Interviewer: The target is the S1 motif domain of polyribonucleotide nucleotidyltransferase from Sorangium cellulosum: GATYKGTVKRITDFGAFVEILPNTDGLLHISEMAHTRVERVEDVVKEGDSLDVKVLSVDREGKIRLSRR

The starting nanobody, numbered sequentially along its chain, is: AVQLQASGGGFVQPGGSLRLSCAASGFYVDYYTMGWFRQAPGKEREFVSAIRGRRGSTYYADSVKGRFTISRDNSKNTVYLQMNSLRAEDTATYYCARENPYNYDGRMTEKDVDVWGQGTQVTVSS

Modelled complex:
Amino acid sequence: GATYKGTVKRITDFGAFVEILPNTDGLLHISEMAHTRVERVEDVVKEGDSLDVKVLSVDREGKIRLSRR
Amino acid sequence: AVQLQASGGGFVQPGGSLRLSCAASGFYVDYYTMGWFRQAPGKEREFVSAIRGRRGSTYYADSVKGRFTISRDNSKNTVYLQMNSLRAEDTATYYCARENPYNYDGRMTEKDVDVWGQGTQVTVSS
């Protein structure tokens, strides 16, 4: 569970890809963006935003799961 | 806890209809791709249908296209599968499934499922 200061690179309908290290992106899923229901990802983040995020896990393919909850 | 509870299976004659329900708890169904798989005795579990994302895009296996309709009711946090024109080959245990939210390939296969419901039996027989 390390915490990183990440930069939002891309918005999707399920979440945002956040760069946490050079050339290293994780996915911040919509369920991990707030403790309350989020209606749309773009209501709470936008490209270029700086966010504090925690790494929840890294899978065998290197896919990084992030949270801001 | 994250749970999926499938229901609505039963016995039906060929040409008949059934509606399956999948009630979810612990998460919002419209945050994920939700789907249905089925497994007949002696066969591999196969994809049936999925509903994706906030817009609710739907996908169907060729074998059920035009006969089955997936839908959801976000206020009840429930996904449905309306099965019409049922055939003997539709006999199977039907499973509700949630796609791993970190699979961003956009397709739902059995390997992409991170939460399975318990099955509900559908039997199509004369």

Designer: All structures and binding effects here come from computation, not measurement.

Interviewer: What does R52Q+R54Y do in the binder's CDR2?

Designer: R52 rests against target F14. R54 forms a salt bridge with target E39 and hydrogen bonds to the V38 and E39 backbone, but lies near the positive R37. The design is predicted to bind better and becomes the template for further swaps. Q52 only grazes target D13, while Y54 packs against D13, I30 and R40 and hydrogen-bonds to E42 and the V41 backbone. Binder R55 also gains contact with D13. Either swap could be responsible.

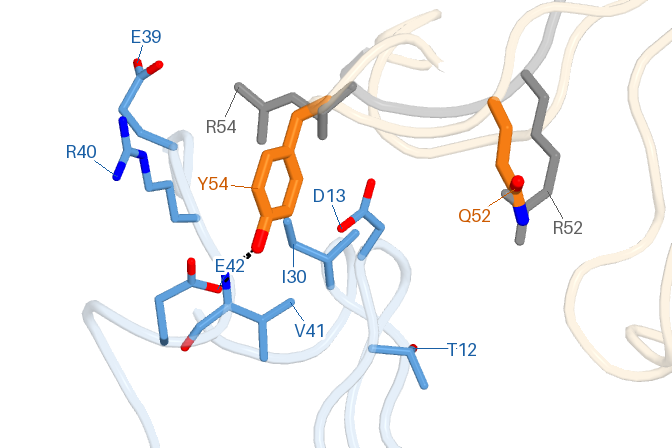
R52Q+R54Y near target T12, D13, I30 and E39 to E42, with old side chains gray, new ones orange and target residues blue. Here and below, any dashes link polar atoms that lie close in one sampled model; some don't hold up in repeat predictions, and the text doesn't count them.

Interviewer: How about N100D, in CDR3?

Designer: N100 just brushes target R65. The calculation rates the swap about even, so the template stays. D100 forms a salt bridge with R65, but the cost of pulling water off both charges may cancel the gain.

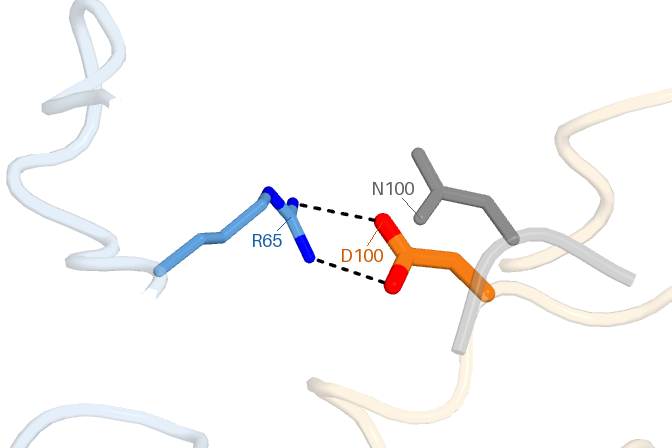
N100D beside target R65.

Interviewer: What happens with Y31F+N103W?

Designer: In CDR1, Y31 lies against target I30 and S31, with hydrogen bonds from its backbone to H29 and from its hydroxyl to the V38 backbone. In CDR3, N103 hydrogen-bonds to target K63. The pair is strongly disfavored by the calculation, and no reliable pose emerges. The missing hydroxyl or the bulky tryptophan could be to blame.

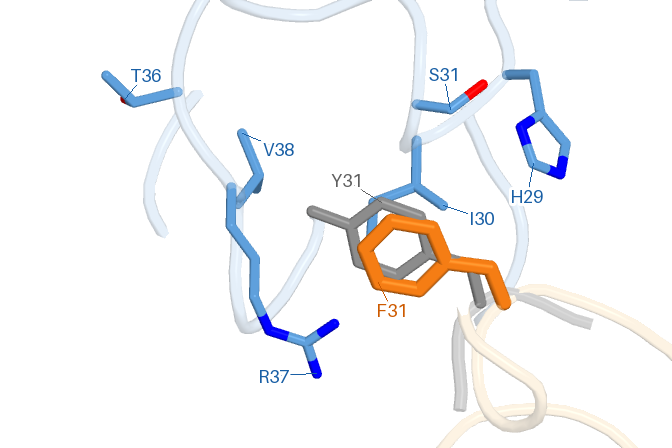
Y31F among target H29 to S31 and T36 to V38.

Interviewer: And Y54N+Y102F?

Designer: Y54 sits among target D13, I30 and R40. Y102, in CDR3, leans on target L27 and R65 and makes a backbone hydrogen bond to K63. The modelled interaction gets weaker. N54 only hydrogen-bonds to the target's E39 backbone, and binder R55 loses its backbone bond to D13. F102 still packs against target F17, L27, K63 and R65, so I suspect the lost packing at 54, though neither swap is isolated.

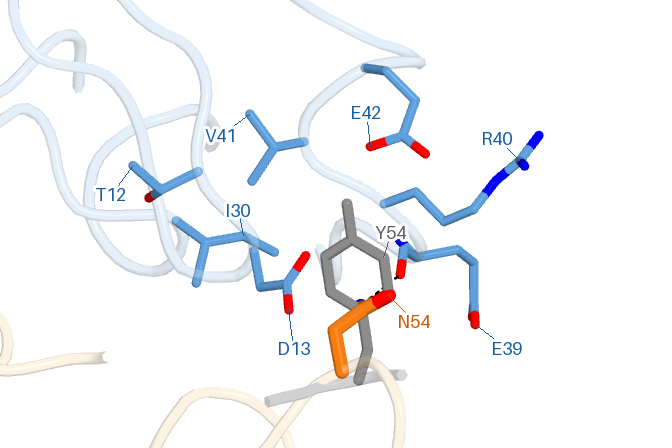
Y54N with target D13, I30 and E39 to E42.

Interviewer: Where does R55H+Y104L lead?

Designer: R55, in CDR2, forms salt bridges with target D13 and E42, and Y104, in CDR3, touches target F14. This design underperforms in silico. H55 hydrogen-bonds to D13 without those salt bridges, and L104 contacts target F14 and F17. Either the lost charge or the lost aromatic ring might matter.

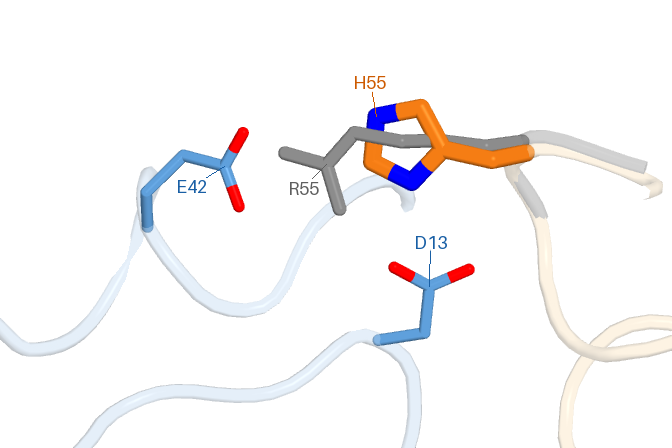
R55H next to target D13 and E42.

Interviewer: What about Y28E+Y54D?

Designer: Y28, in CDR1, rests on target R37, and Y54 covers the patch around target D13 and I30. The modelled interface deteriorates sharply. The pose shifts, and although E28 forms a salt bridge with R37, binder R55 loses its hold on D13. D54 puts a negative charge beside that same aspartate, so repulsion probably contributes.

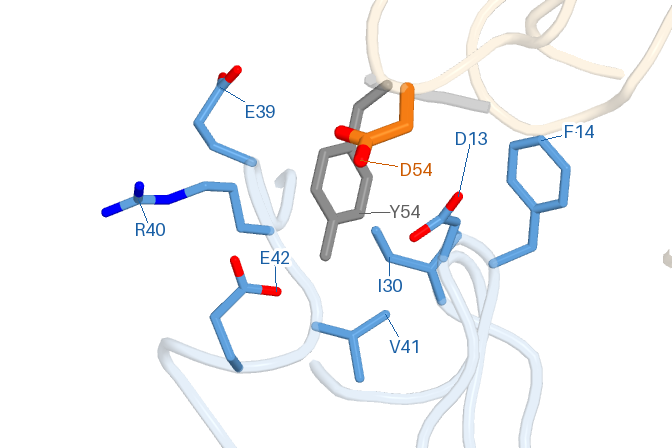
Y54D near target D13, F14, I30 and E39 to E42.

Interviewer: How does Y28D+Y31I fare?

Designer: Y28 contacts target R37, while Y31 engages target H29, I30, S31 and V38. The design is predicted to bind worse. It adopts a different pose, with D28 skimming target R10 and I31 against R10, T12 and F14. That suggests one or both tyrosines help orient the binder.

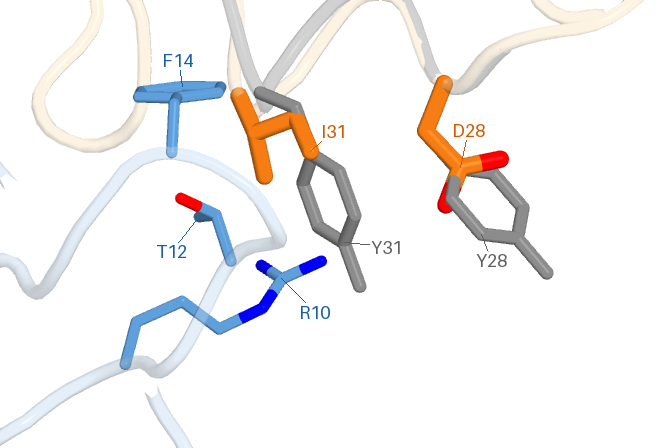
Y28D+Y31I near target R10, T12 and F14, with the old binder laid onto the new pose.

Interviewer: What does Y102R do on its own?

Designer: Y102 lies against target L27 and R65, its backbone bonded to K63. Arginine underperforms badly in silico, leaving no dependable pose. A positive charge plausibly suits neither the hydrophobic L27 nor the positive K63 and R65.

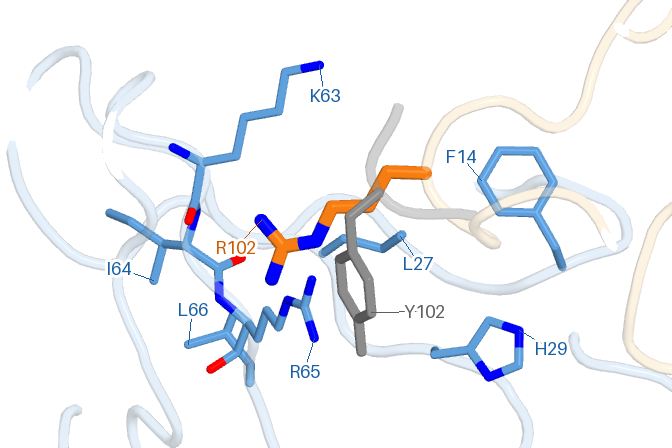
Y102R laid onto the earlier design's pose, near target L27, H29, K63 and R65.

Interviewer: And Y32L?

Designer: Y32, in CDR1, packs against target H29. Predicted binding is far worse with leucine, and the binder cannot be placed with confidence. A flat aromatic ring may fit against histidine in a way that a branched side chain cannot.

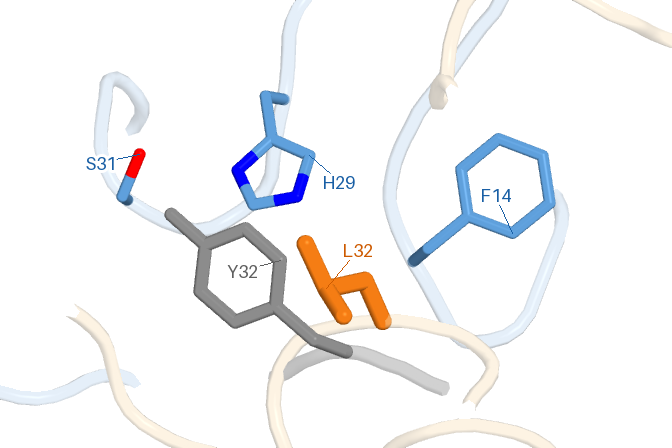
Y32L with target F14, H29 and S31.

Interviewer: What comes of Y32R+R55S?

Designer: Y32 has that H29 contact, and R55 pairs with target D13 and E42. The calculation heavily disfavors the combination and gives no trustworthy pose. Given the leucine result, losing the ring at 32 is a reasonable suspect, but this design cannot separate the swaps.

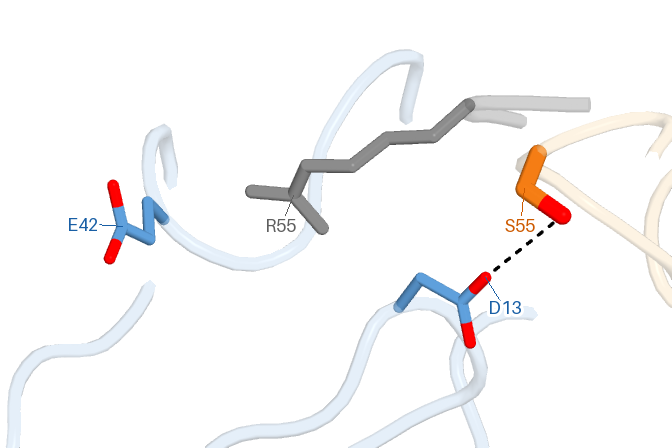
R55S beside target D13 and E42.

Interviewer: What about Y54D alone?

Designer: Y54 packs against target D13, I30 and R40 and hydrogen-bonds to V41 and E42. With aspartate, the modelled interaction weakens. Those contacts vanish, D54 sits near the like-charged D13, and binder R55 loses its backbone bond to that residue. An acid here is thus a liability in itself, probably through both repulsion and lost packing.

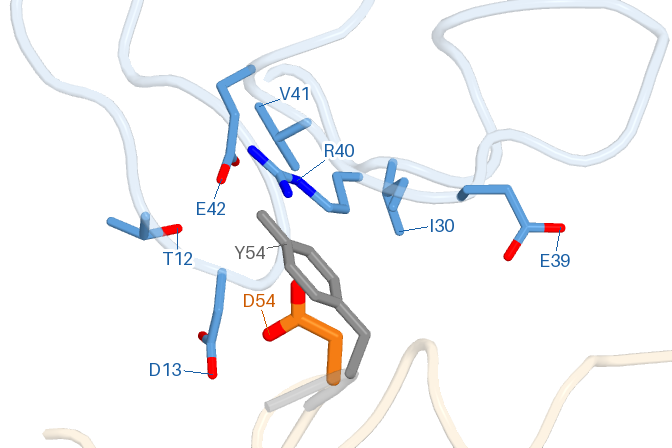
Y54D among target T12, D13, I30 and E39 to E42.

Interviewer: How does R55S+Y102L compare?

Designer: R55 holds target D13 and E42 through salt bridges, and Y102 contacts target L27, K63 and R65. The modelled interface improves, making this the new template. L102 packs against target L27, D59, K63 and R65 and keeps the backbone bond to K63, while S55 hardly reaches D13. Binder Y32 gains a hydrogen bond to target S31, and target K63 gains packing from binder Y104 and a salt bridge from D105. Binder Y54, however, lets go of target R40, V41 and E42. Perhaps leucine lets CDR3 settle well enough to outweigh the CDR2 losses, but neither swap can be credited alone.

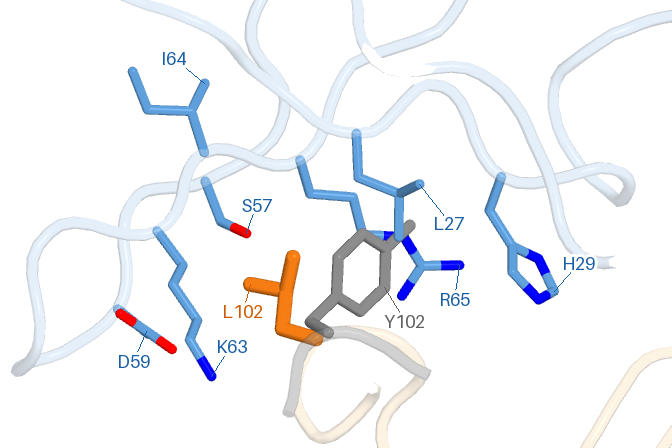
Y102L with target L27, H29, D59, K63 and R65.

Interviewer: What does Y28T+Y31D do to that template?

Designer: Y28 still rests on target R37, and Y31 on target I30 and S31, with bonds to H29 and V38. The design is predicted to bind far worse. There is no credible pose to inspect, but short polar side chains probably cannot fill the space those rings occupy.

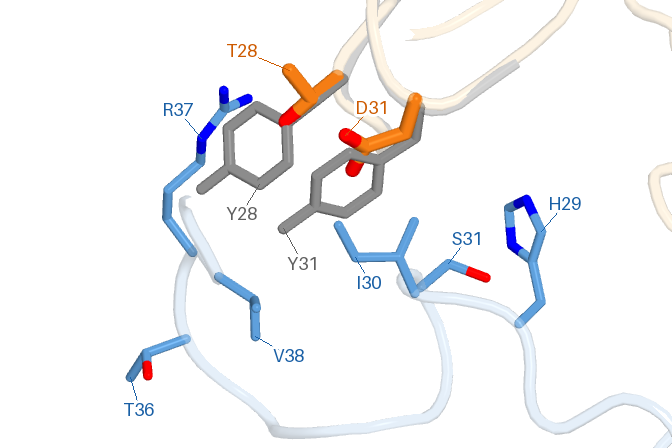
Y28T+Y31D laid onto the earlier design's pose, near target H29 to S31 and T36 to V38.

Interviewer: And D30E?

Designer: D30, in CDR1, forms a salt bridge with target R37. The modelled interaction gets much weaker. Yet E30 keeps the bridge, and binder Y54 even gains packing on target R40. The contacts do not explain this result.

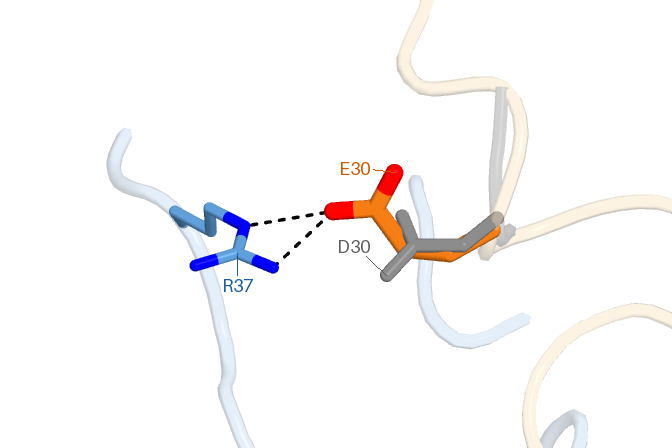
D30E beside target R37.

Interviewer: What happens with D114E?

Designer: D114, in CDR3, has no consistent contact with the target. Predicted binding is essentially unchanged, and the template keeps aspartate. The longer E114 reaches target R65 for a salt bridge, but binder R98 also ends up near R65, and that repulsion may offset it.

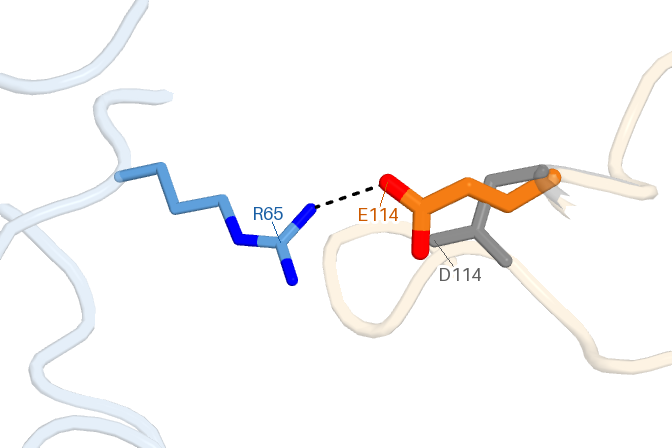
D114E beside target R65.

Interviewer: How about Y54R?

Designer: In this template, Y54 only packs against target D13. Arginine, the starting residue here, outperforms it in silico and is carried forward. R54 hydrogen-bonds to the backbone of target D13 and E39 and lies along D13, F14 and I30, which apparently outweighs its closeness to target R37. The earlier gain with tyrosine may therefore have come from the accompanying R52Q, or the preference may depend on neighbors such as binder residue 55.

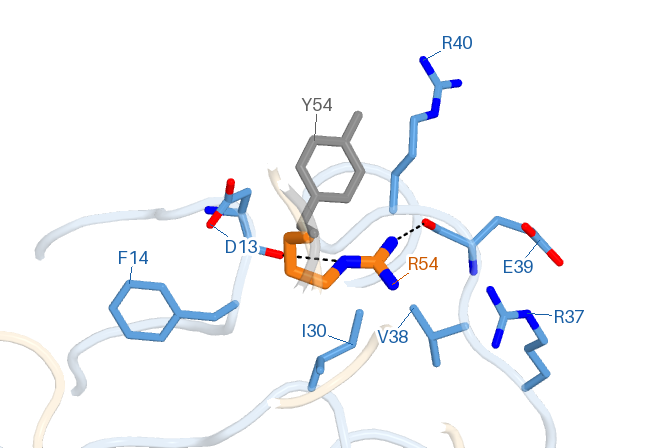
Y54R among target D13, F14, I30, R37 and E39.

Interviewer: What does Y28F+Y104T do?

Designer: Y28 touches target R37, and Y104 now spreads across target F14, F17, L27 and K63. The calculation disfavors the pair by a wide margin. F28 keeps the R37 contact, but T104 reaches only F14, and binder D105 loses its salt bridge to K63. That points toward lost hydrophobic coverage at 104, without ruling out a role for Y28's hydroxyl.

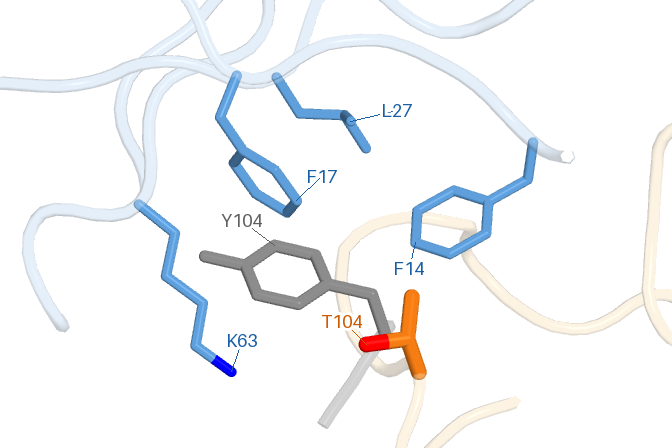
Y104T with target F14, F17, L27 and K63.

Interviewer: Which design comes out best overall?

Designer: The one carrying R52Q+R55S+Y102L, with arginine back at 54. It has a confidently modelled interface and is predicted to bind far better than the start: AVQLQASGGGFVQPGGSLRLSCAASGFYVDYYTMGWFRQAPGKEREFVSAIQGRSGSTYYADSVKGRFTISRDNSKNTVYLQMNSLRAEDTATYYCARENPLNYDGRMTEKDVDVWGQGTQVTVSS

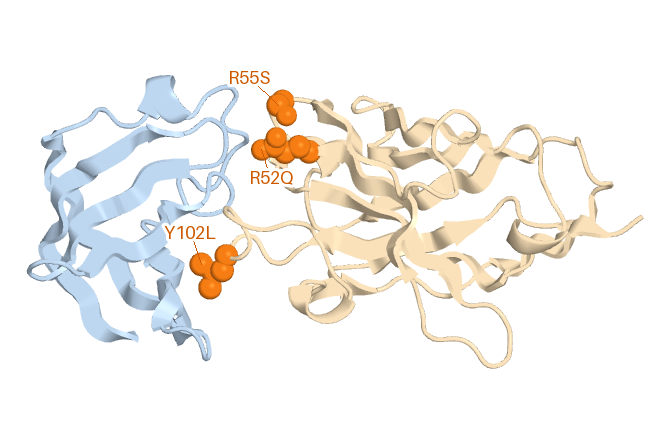
The whole final complex, with the target pale blue, the binder pale orange and side chains that differ from the start as orange spheres.

Interviewer: So what does this target want from a binder?

Designer: The predictions favor an aromatic CDR1: Y31 against target I30 and S31 and bonded to the V38 backbone, Y32 on target H29, and Y28 on target R37. Of these, only Y32 is changed in isolation. At binder position 30, they favor aspartate over glutamate as the partner for R37.

In CDR3, they favor hydrophobic coverage, with leucine at 102 against target L27 and R65, and tyrosine at 104 across target F14, F17 and L27, while binder D105 pairs with target K63. In CDR2, they favor a long side chain at 54 that both packs and donates hydrogen bonds, arginine in the final setting. The best design does without arginine at 52 and 55.

They argue against an acid at 54, arginine at 102, and removing the rings at 31, 32 or 104. Extra salt bridges to target R65 bring no predicted gain, so a new contact alone is no reason to keep a swap.